# Reading the interface between a minibinder and SecB

The target is the protein-export protein SecB from Alphaproteobacteria: MTDATPDIDQPTSQPGAEPKTPMIRVLAQFAKDLSFENPSILSAQQGTQSPEIELGIDVRVDPGSPQEGIFSVDLRLSAKAKRQDAVVFIIELIYTGIFQLQDARQQDIEPMLLVECPRLLFPFARRVIAEITREGGHPPLLIDPIDFVGLYRQQLSSQRSSPGAEPALSA

The starting binder has 69 residues: NKLEYPEMQIKIFITKDLKKAEEMYKEFEKQIEEEASDDPNVKERNILLKIIKDGDDYVVLAMTRVKLN

The two are predicted to dock like this:
């Protein structure tokens, strides 16, 4: 009999209803800046091959009114579509959210602002990019979802995976 | 008890081409050096820069945290 029971996610001793859970309120969101270069009209729609997308993402947090827990989070998406060396289009969008963090502890600040906030903005920014590329005469560009949580967790795991562990033969 | 709110930034570049990822790694490194020039308002910098392989993608990840005086 093999017992392959996965690790059961054991709850730590969780406080009752007294401890507050960190919360994010979205006070506002908007496109802060948008630029679109569309040279493909000159190249007359070359081929049926999907262009290669080079995607850049930049999340920047501006502490607006930190004593009130209010921050500006800019999600910058940069997409360059190419066929071989020919640029099909270039789009750059800064999509901004104004957020209020409630009941956040110091250890909550970074994941809330660098992970959760951009996660909340991303679908809207993605929609703007799709609409603008469609208006440019292209099939709408739907950027795949970005796993902000997974990337953040990989960074934490990378800090714990030290090469140079003791040799297995140490007695 | 006072919460600290450092300036924070995360940059991500995703490509299937390792050479482009290495180029972007160097571009991020250059940007970080330019931002780290002597600024008397900066108390502390915490920087991470690396390339991650995620399936067929290469992900260049930079994180910076800057505390101001």
């Amino acid at each position: 009999m093999t017992d392959a029971t996965p690790d059961i996610d054991q709850p730590t001793s969780q406080p009752g209803a007294e401890p507050k859970t960190p919360m994010i309120r979205v006070l506002a969101q908007f496109a802060k800046d948008l630029s679109f270069e569309n040279p493909s009209i000159l190249s007359a729609q070359q081929g049926t091959q999907s262009p290669e997308i080079e995607l850049g993402i930049d999340v920047r947090v501006d502490p607006g009114s930190p004593q009130e827990g209010i921050f500006s989070v800019d999600l910058r998406l940069s997409a360059k579509a190419k066929r071989q060396d020919a640029v099909v289009f270039i789009i750059e969008l800064i999509y901004t959210g104004i957020f209020q963090l409630q009941d956040a502890r110091q250890q909550d600040i970074e994941p809330m602002l660098l992970v959760e906030c951009p996660r909340l903005l991303f679908p809207f920014a993605r929609r703007v990019i799709a609409e603008i590329t469609r208006e440019g005469g292209h099939p709408p560009l739907l950027i795949d979802p970005i796993d902000f949580v997974g990337l953040y967790r990989q960074q934490l795991s990378s800090q714990r995976s030290s090469p140079g562990a003791e040799p297995a033969l140490s007695a | 008890n006072k919460l600290e709110y450092p300036e924070m930034q995360i940059k991500i570049f995703i490509t299937k081409d390792l050479k482009k990822a290495e180029e972007m790694y160097k571009e991020f490194e250059k940007q970080i050096e330019e931002e780290a020039s002597d600024d008397p308002n900066v108390k502390e910098r915490n920087i991470l820069l690396k390339i991650i392989k995620d399936g067929d993608d290469y992900v260049v990840l930079a994180m910076t945290r800057v505390k101001l005086n």

The site is an exposed SecB strand and two neighbouring helices. The binder's first strand extends the target's sheet, with M8, I10, I12 and I14 making backbone hydrogen bonds to SecB V61, V59, I57 and L55. Its N-terminal loop and its other two strands reach the target helices carrying Q106 to L114 and L151 to S158.

All structures and effects described here are computed predictions, plausible but unverified by experiment. Each design is made from the running best, initially the starting binder, and its swaps are kept only if they improve on it.

## 1. Q9W/M63R

Binder Q9 hydrogen-bonds to SecB D58 and touches R60, while binder M63 rests against SecB L114, Y152 and Q155. The predicted effect of Q9W/M63R on binding is detrimental. The binder docks differently, with W9 grazing SecB T21 and P22 and R63 finding no stable partner. Either swap could be responsible.

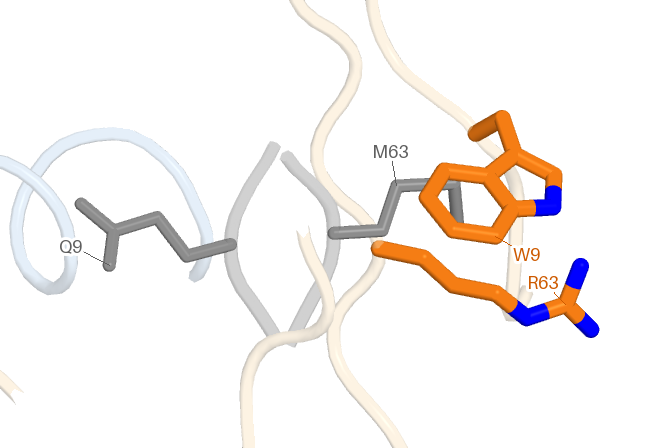
Q9W/M63R with the old binder laid onto the new pose, old side chains gray and new ones orange; target residues, blue in close-ups, are too distant to draw here. These views use one predicted model apiece and draw its polar contacts as dashes; the discussion ignores those that don't recur across predictions.

## 2. I10P/E35D

Binder I10 pairs with the backbone of SecB V59 and touches L114; E35, on the binder's helix, has no regular target contact. I10P/E35D is a large predicted loss for binding, and no reliable docking emerges. Proline is the likely culprit, since it lacks the amide hydrogen used in strand pairing, though the swaps are not separated.

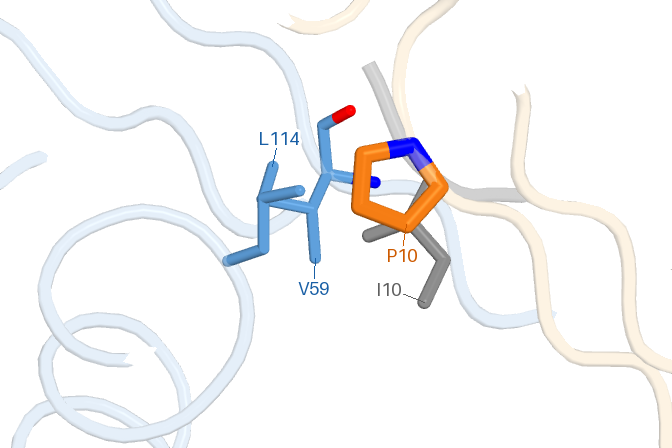
I10P beside SecB V59 and L114.

## 3. K50H/R65H

Binder K50 hydrogen-bonds to SecB S158, and binder R65 forms a salt bridge with SecB E110. Relative to the running best, K50H/R65H weakens the modelled association. The histidines hydrogen-bond to SecB Q155 and E110 respectively, but the salt bridge is gone. Short and mostly neutral, histidine probably substitutes poorly for at least one of these long cations.

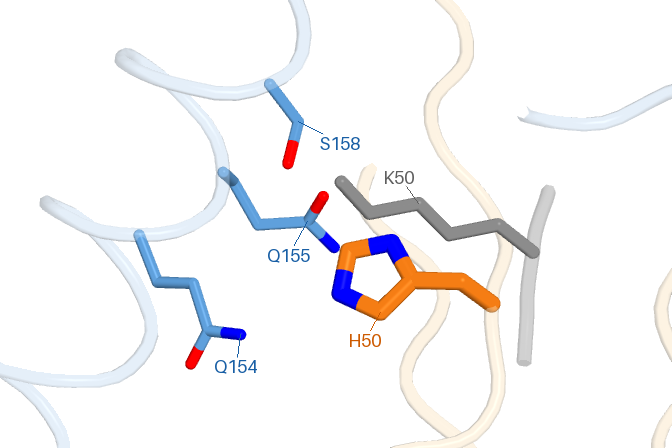
K50H with SecB Q154, Q155 and S158.

## 4. Y5I/K11Y

In the binder's loop, Y5 lies against SecB P66, F71 and I109; on its first strand, K11 lies against SecB D58. Following Y5I/K11Y, the binder is predicted to bind more weakly. I5 reaches SecB F71 and L113, and Y11 stays against D58. Losing either the loop's ring or the positive charge near D58 could explain this.

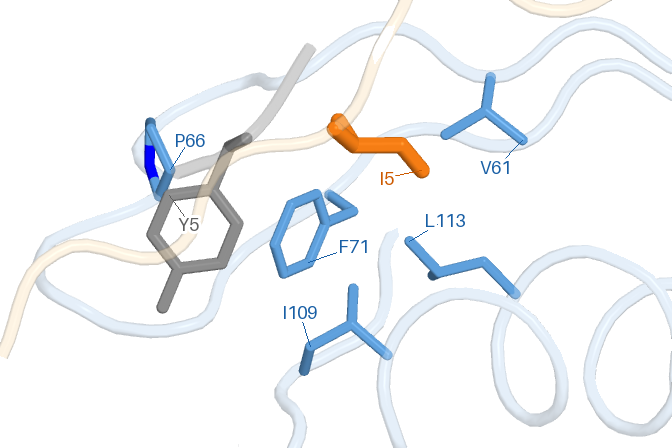
Y5I among SecB V61, P66, F71, I109 and L113.

## 5. K11Y/M63R

Binder K11 sits by SecB D58, and binder M63 by SecB L114, Y152 and Q155. In this binder, K11Y/M63R reduces predicted binding. Y11 still touches D58, while R63 keeps L114 and forms a salt bridge with SecB E110, leaving Y152 and Q155. The binder shifts and its loop loses contacts, which the new charge pair apparently cannot offset.

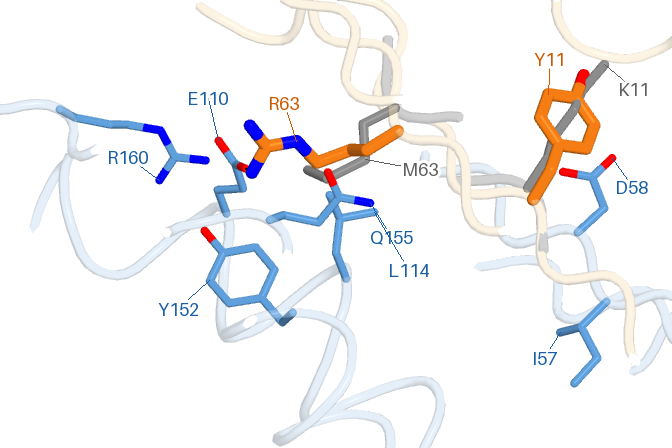
M63R and K11Y with SecB I57, D58, E110, L114, Y152, Q155 and R160.

## 6. K11Y

Here only binder K11, next to SecB D58, changes. The K11Y variant is predicted to bind less avidly than the running best. The tyrosine merely brushes SecB L55 and G56, and the shifted binder loses its loop contacts with SecB Q106. Lysine presumably suits the acidic neighbour better, so this swap may also contribute to designs 4 and 5.

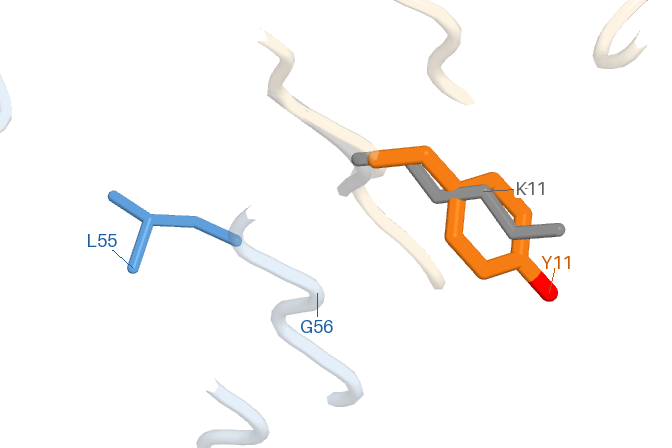
K11Y near SecB L55 and G56, with the old binder laid onto the new pose.

## 7. L3S/F13L

Binder L3 touches SecB R105 and Q106, and binder F13 covers SecB E54 and L55. The computed effect of L3S/F13L on binding is unfavorable. S3 makes no lasting contact, L13 keeps only E54, and the binder moves enough to break the pairing of its M8 with SecB V61. Trimming both ends of the interface may loosen the strand.

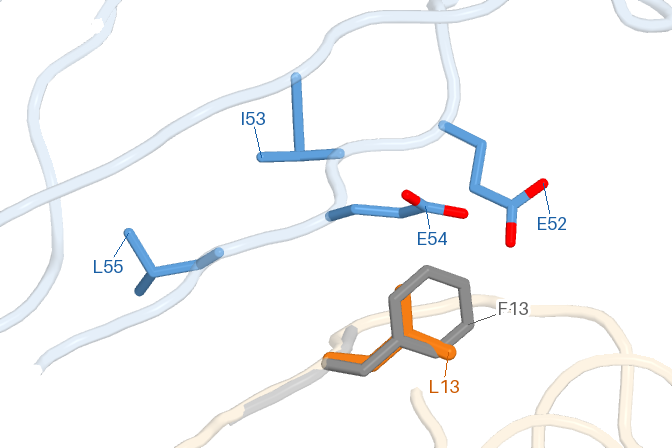
F13L beside SecB E52, I53, E54 and L55, with the old binder laid onto the new pose.

## 8. Y5M/M8L

Binder Y5 contacts SecB P66, F71 and I109; binder M8 pairs with SecB V61 and nestles against E110, L113 and L114. Y5M/M8L is predicted to be roughly binding-neutral and is not kept. L8 reproduces the methionine's contacts, while M5 retains just F71. Leucine seems an adequate substitute, and the ring at position 5 appears dispensable here.

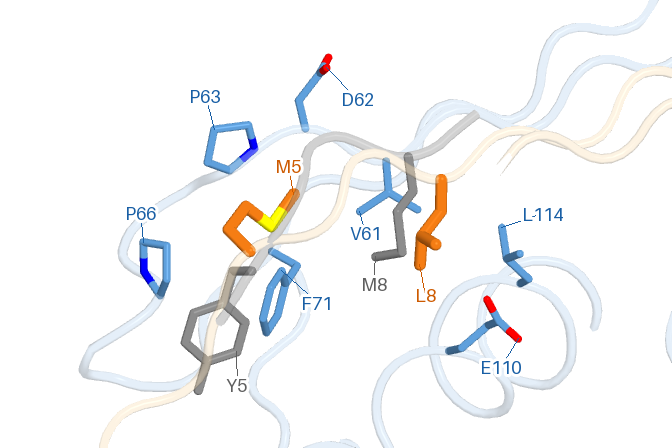
M8L and Y5M with SecB V61, D62, P63, P66, F71, E110 and L114.

## 9. M8V/L61I

Binder M8 reaches from SecB V61 to E110, L113 and L114, whereas binder L61 only skims SecB L151 and Q155. Relative to the running best, M8V/L61I weakens the predicted association. In a shifted pose, I61 meets L151, and V8 keeps its backbone pairing but packs against L114 alone. Valine is probably too short, although its effect is not isolated.

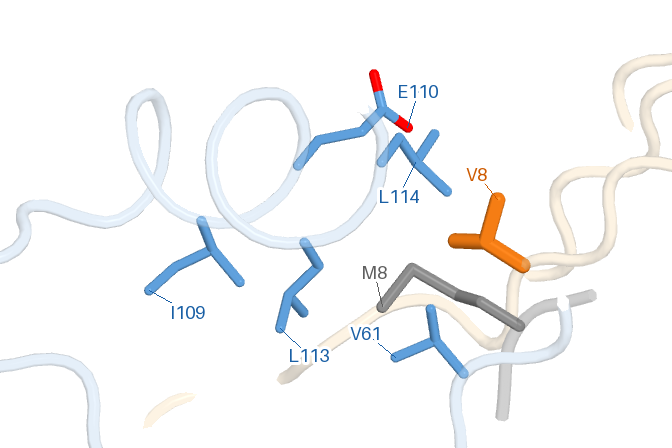
M8V among SecB V61, I109, E110, L113 and L114.

## 10. I52F

I52, on the binder's second strand, leans on SecB Q154. Following I52F, the binder is expected to bind more strongly, and this becomes the running best. F52 also lies on Q154, and binder K50 moves its hydrogen bond from SecB S158 to Q154. The flat ring plausibly covers this helix surface better and may help position the lysine.

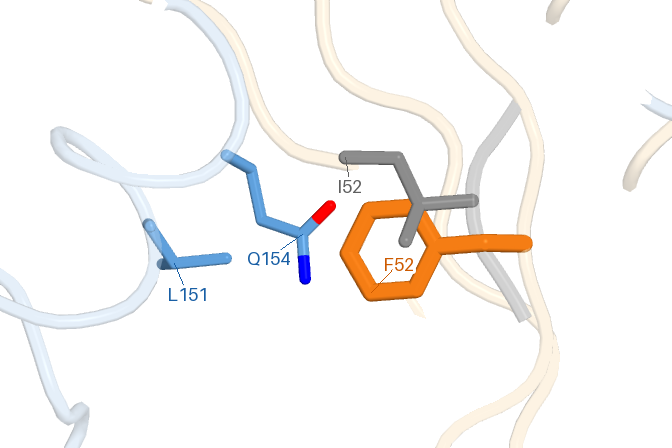
I52F beside SecB L151 and Q154.

## 11. F13V/T15H

Binder F13 now touches SecB E54, and binder T15 has no consistent partner. In this binder, F13V/T15H leaves predicted binding about the same, so neither swap is kept. The pose shifts, V13 scarcely reaches the target, and H15 settles against E54, which loses its salt bridge to binder K20. The gains and losses may simply cancel.

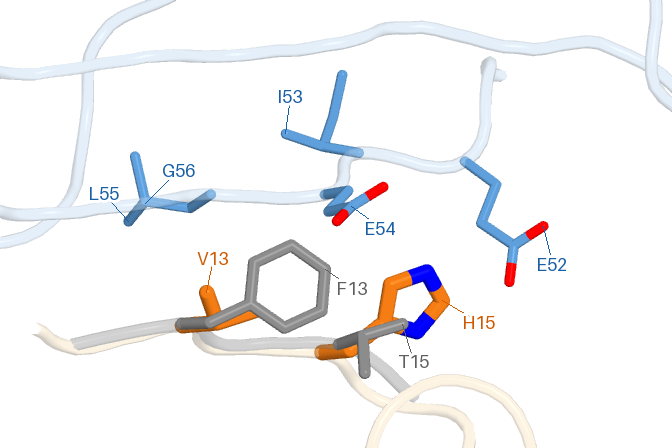
F13V/T15H along SecB E52, I53, E54, L55 and G56.

## 12. Q9E/I47T

Binder Q9 hydrogen-bonds to SecB D58 and lies against R60; binder I47 makes no persistent target contact. The Q9E/I47T variant is predicted to bind more avidly than the running best, and replaces it. E9 touches both D58 and R60, T47 stays out of contact, and binder K50 and L61 pick up SecB S158 and L151 respectively. The contacts do not clearly explain the gain: R60 might attract E9, but no salt bridge appears, and D58 should repel it.

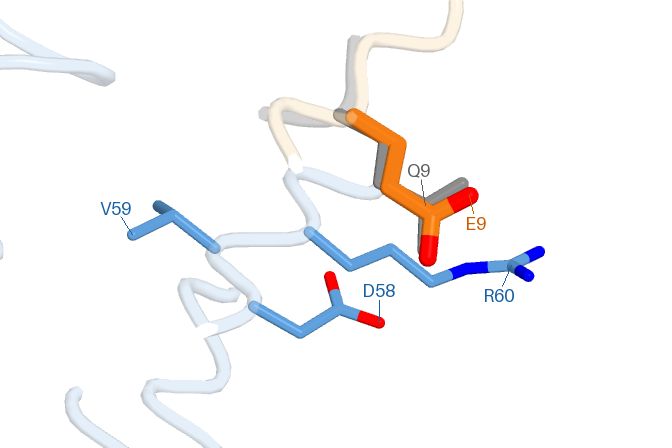
Q9E with SecB D58, V59 and R60.

## 13. E7Y/I10M

Binder E7 sits near the like charge of SecB D62, and binder I10 pairs with and rests on SecB V59. The predicted effect of E7Y/I10M on binding is favorable, and both swaps carry forward. Y7 lies over SecB D62 and P63, M10 preserves the backbone pairing, and binder K2 takes over from E4 in bonding to SecB Q106. Trading repulsion for packing is a plausible explanation, but M10 may contribute too.

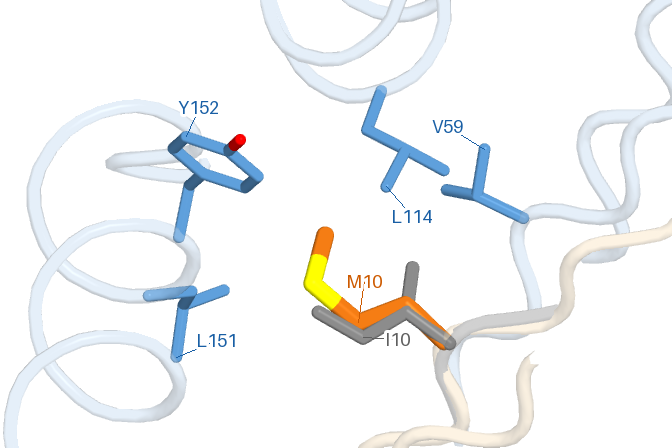
I10M with SecB V59, L114, L151 and Y152.

## 14. Y7F/M8Y

Binder Y7 covers SecB D62 and P63, and binder M8 sits among SecB V61, E110, L113 and L114. Y7F/M8Y is a modelled loss for binding. F7 keeps only D62, while Y8 retains all the methionine's partners. Binder E9 and L61 lose SecB R60 and L151 respectively, so a rigid ring at position 8 may disturb packing elsewhere.

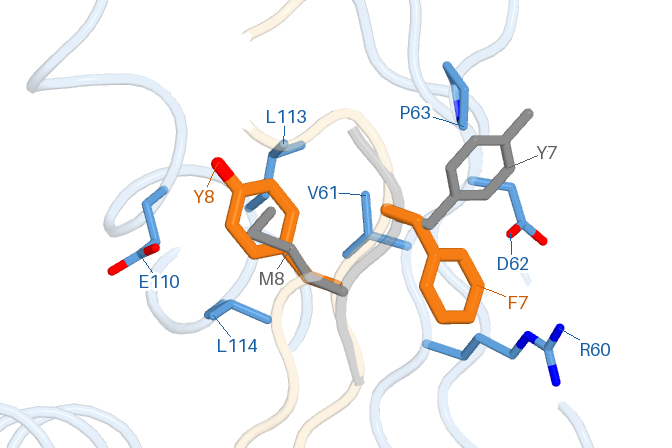
M8Y and Y7F with SecB R60, V61, D62, P63, E110, L113 and L114.

## 15. F52S

In the running best, binder F52 contacts both SecB Q154 and S170 in the target's tail. F52S weakens the computed association. Serine hardly reaches either residue, and binder K50 loses its hydrogen bonds to Q154. This single swap supports the idea that the ring both supplies surface and steadies its neighbour.

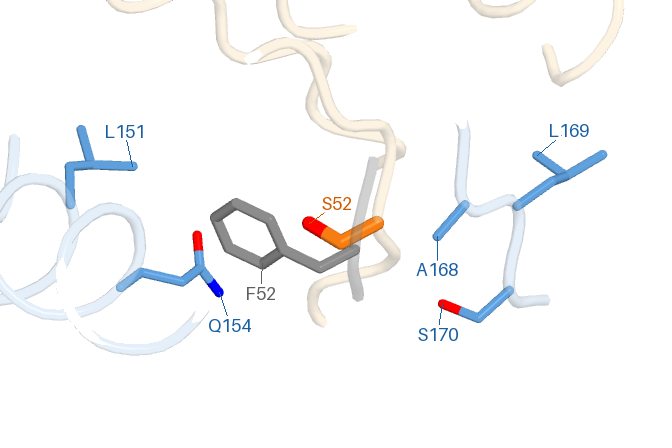
F52S near SecB L151, Q154, A168, L169 and S170.

## 16. Y7E/F52M

Binder Y7 rests on SecB D62 and P63, and binder F52 on SecB Q154 and S170. Following Y7E/F52M, binding is expected to be weaker. E7 touches P63 but restores the like charge beside D62, while M52 holds Q154 without S170. Either change could account for the loss.

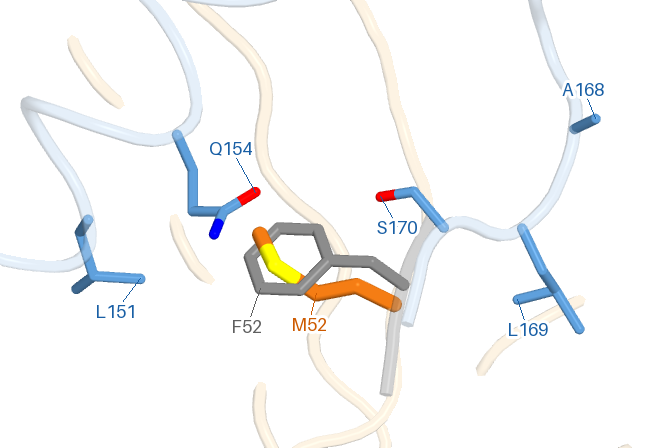
F52M near SecB L151, Q154, A168, L169 and S170.

## 17. R65L

Binder R65 links the two target helices, through a salt bridge to SecB E110 and a hydrogen bond to Q155. In this binder, R65L reduces predicted binding. Leucine can make neither interaction and only grazes E110. Binder M10 gains packing against SecB V59 and L114, apparently too little to replace those polar links.

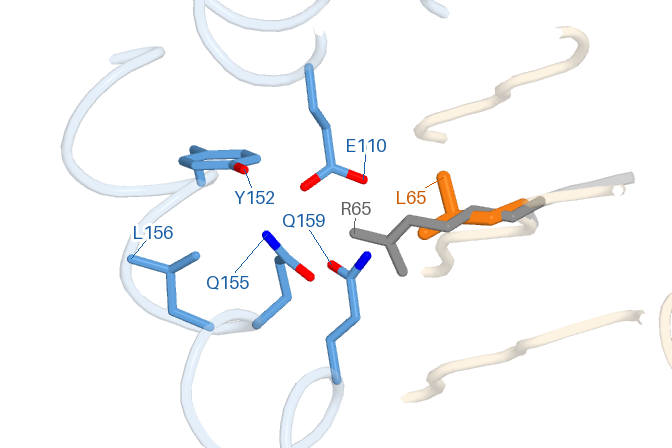
R65L with SecB E110, Y152, Q155, L156 and Q159.

## 18. K50G/F52V

Binder K50 hydrogen-bonds to SecB Q154 and S158, while binder F52 touches SecB Q154 and S170. The K50G/F52V variant is predicted to bind far less avidly than the running best. G50 loses contact, V52 keeps only Q154, and the pose shifts. Two neighbouring holds on one helix probably weaken together, and glycine may also destabilize the binder's strand.

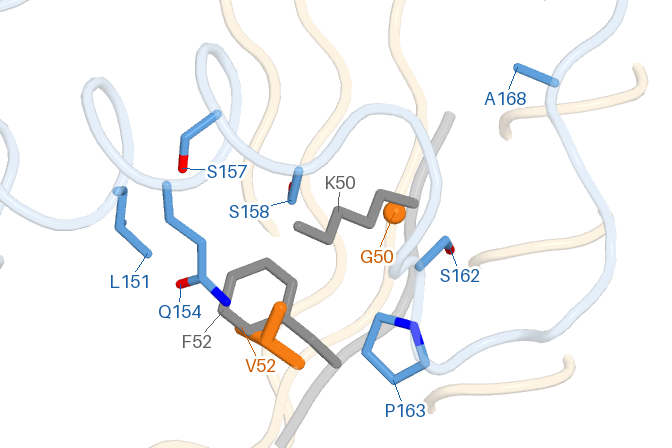
F52V and K50G with SecB L151, Q154, S157, S158, S162, P163 and A168.

## 19. Y7F/L48V

Binder Y7 touches SecB D62 and P63, and binder L48 touches SecB Q155 and S158. The predicted effect of Y7F/L48V on binding is about neutral, so the running best stands. F7 keeps P63 and V48 keeps Q155. The tyrosine hydroxyl seems dispensable, which points to M8Y as the likelier problem in design 14.

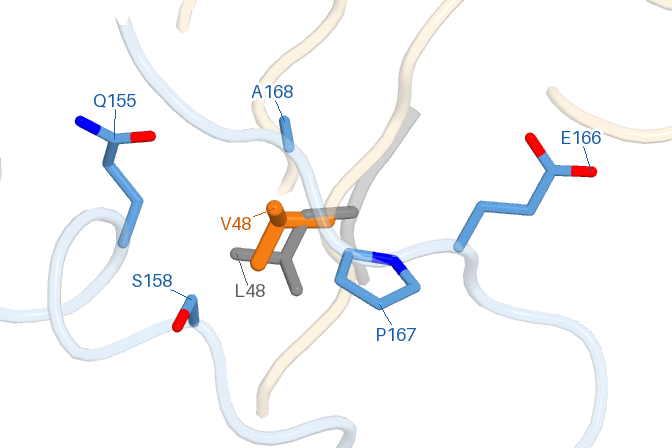
L48V with SecB Q155, S158, E166, P167 and A168.

## What SecB wants from a binder

The overall best is design 13, which carries E7Y/Q9E/I10M/I47T/I52F: NKLEYPYMEMKIFITKDLKKAEEMYKEFEKQIEEEASDDPNVKERNTLLKIFKDGDDYVVLAMTRVKLN

It is predicted to bind far better than the starting binder, and its interface is modelled with confidence.

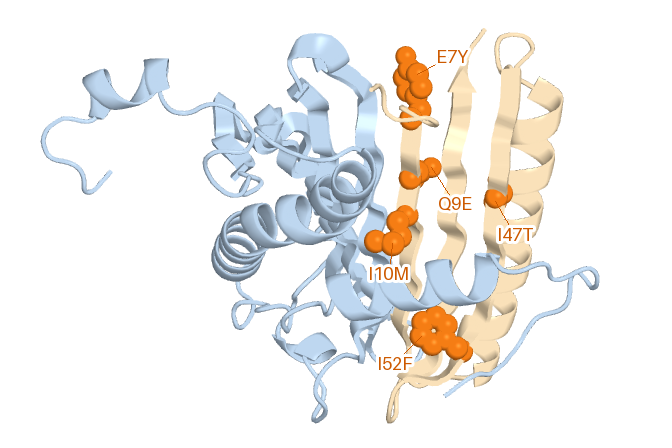
The final complex, with SecB pale blue, the binder pale orange and side chains that differ from the start as orange spheres.

The predictions favor an unbroken binder strand, with positions 8, 10, 12 and 14 paired to the SecB backbone from V61 to L55. Position 10 accepts isoleucine or methionine, but proline is best avoided. Position 8 seems to want methionine or leucine, reaching SecB L113 and L114; designs with the shorter valine or bulkier tyrosine fare worse, though each carries a second swap.

On the strand's other face, the predictions favor lysine over tyrosine at binder position 11, beside SecB D58, and an aromatic ring over glutamate at position 7, beside SecB D62 and P63. Charge matching is only a guide, since binder E9 also neighbours D58 yet arrives, with T47, in an improved design.

Against the target helices, the clearest modelled preferences are phenylalanine at binder position 52, lying on SecB Q154, and arginine at position 65, pairing with SecB E110. Single swaps support both. Paired swaps also suggest keeping binder K50 for its hydrogen bonds to SecB Q154 and S158, and methionine rather than arginine at binder position 63, against SecB L114. Binder positions 5, 13, 15 and 48 tolerate some substitutions, whereas the predictions argue against smaller side chains at 50, 52 and 65.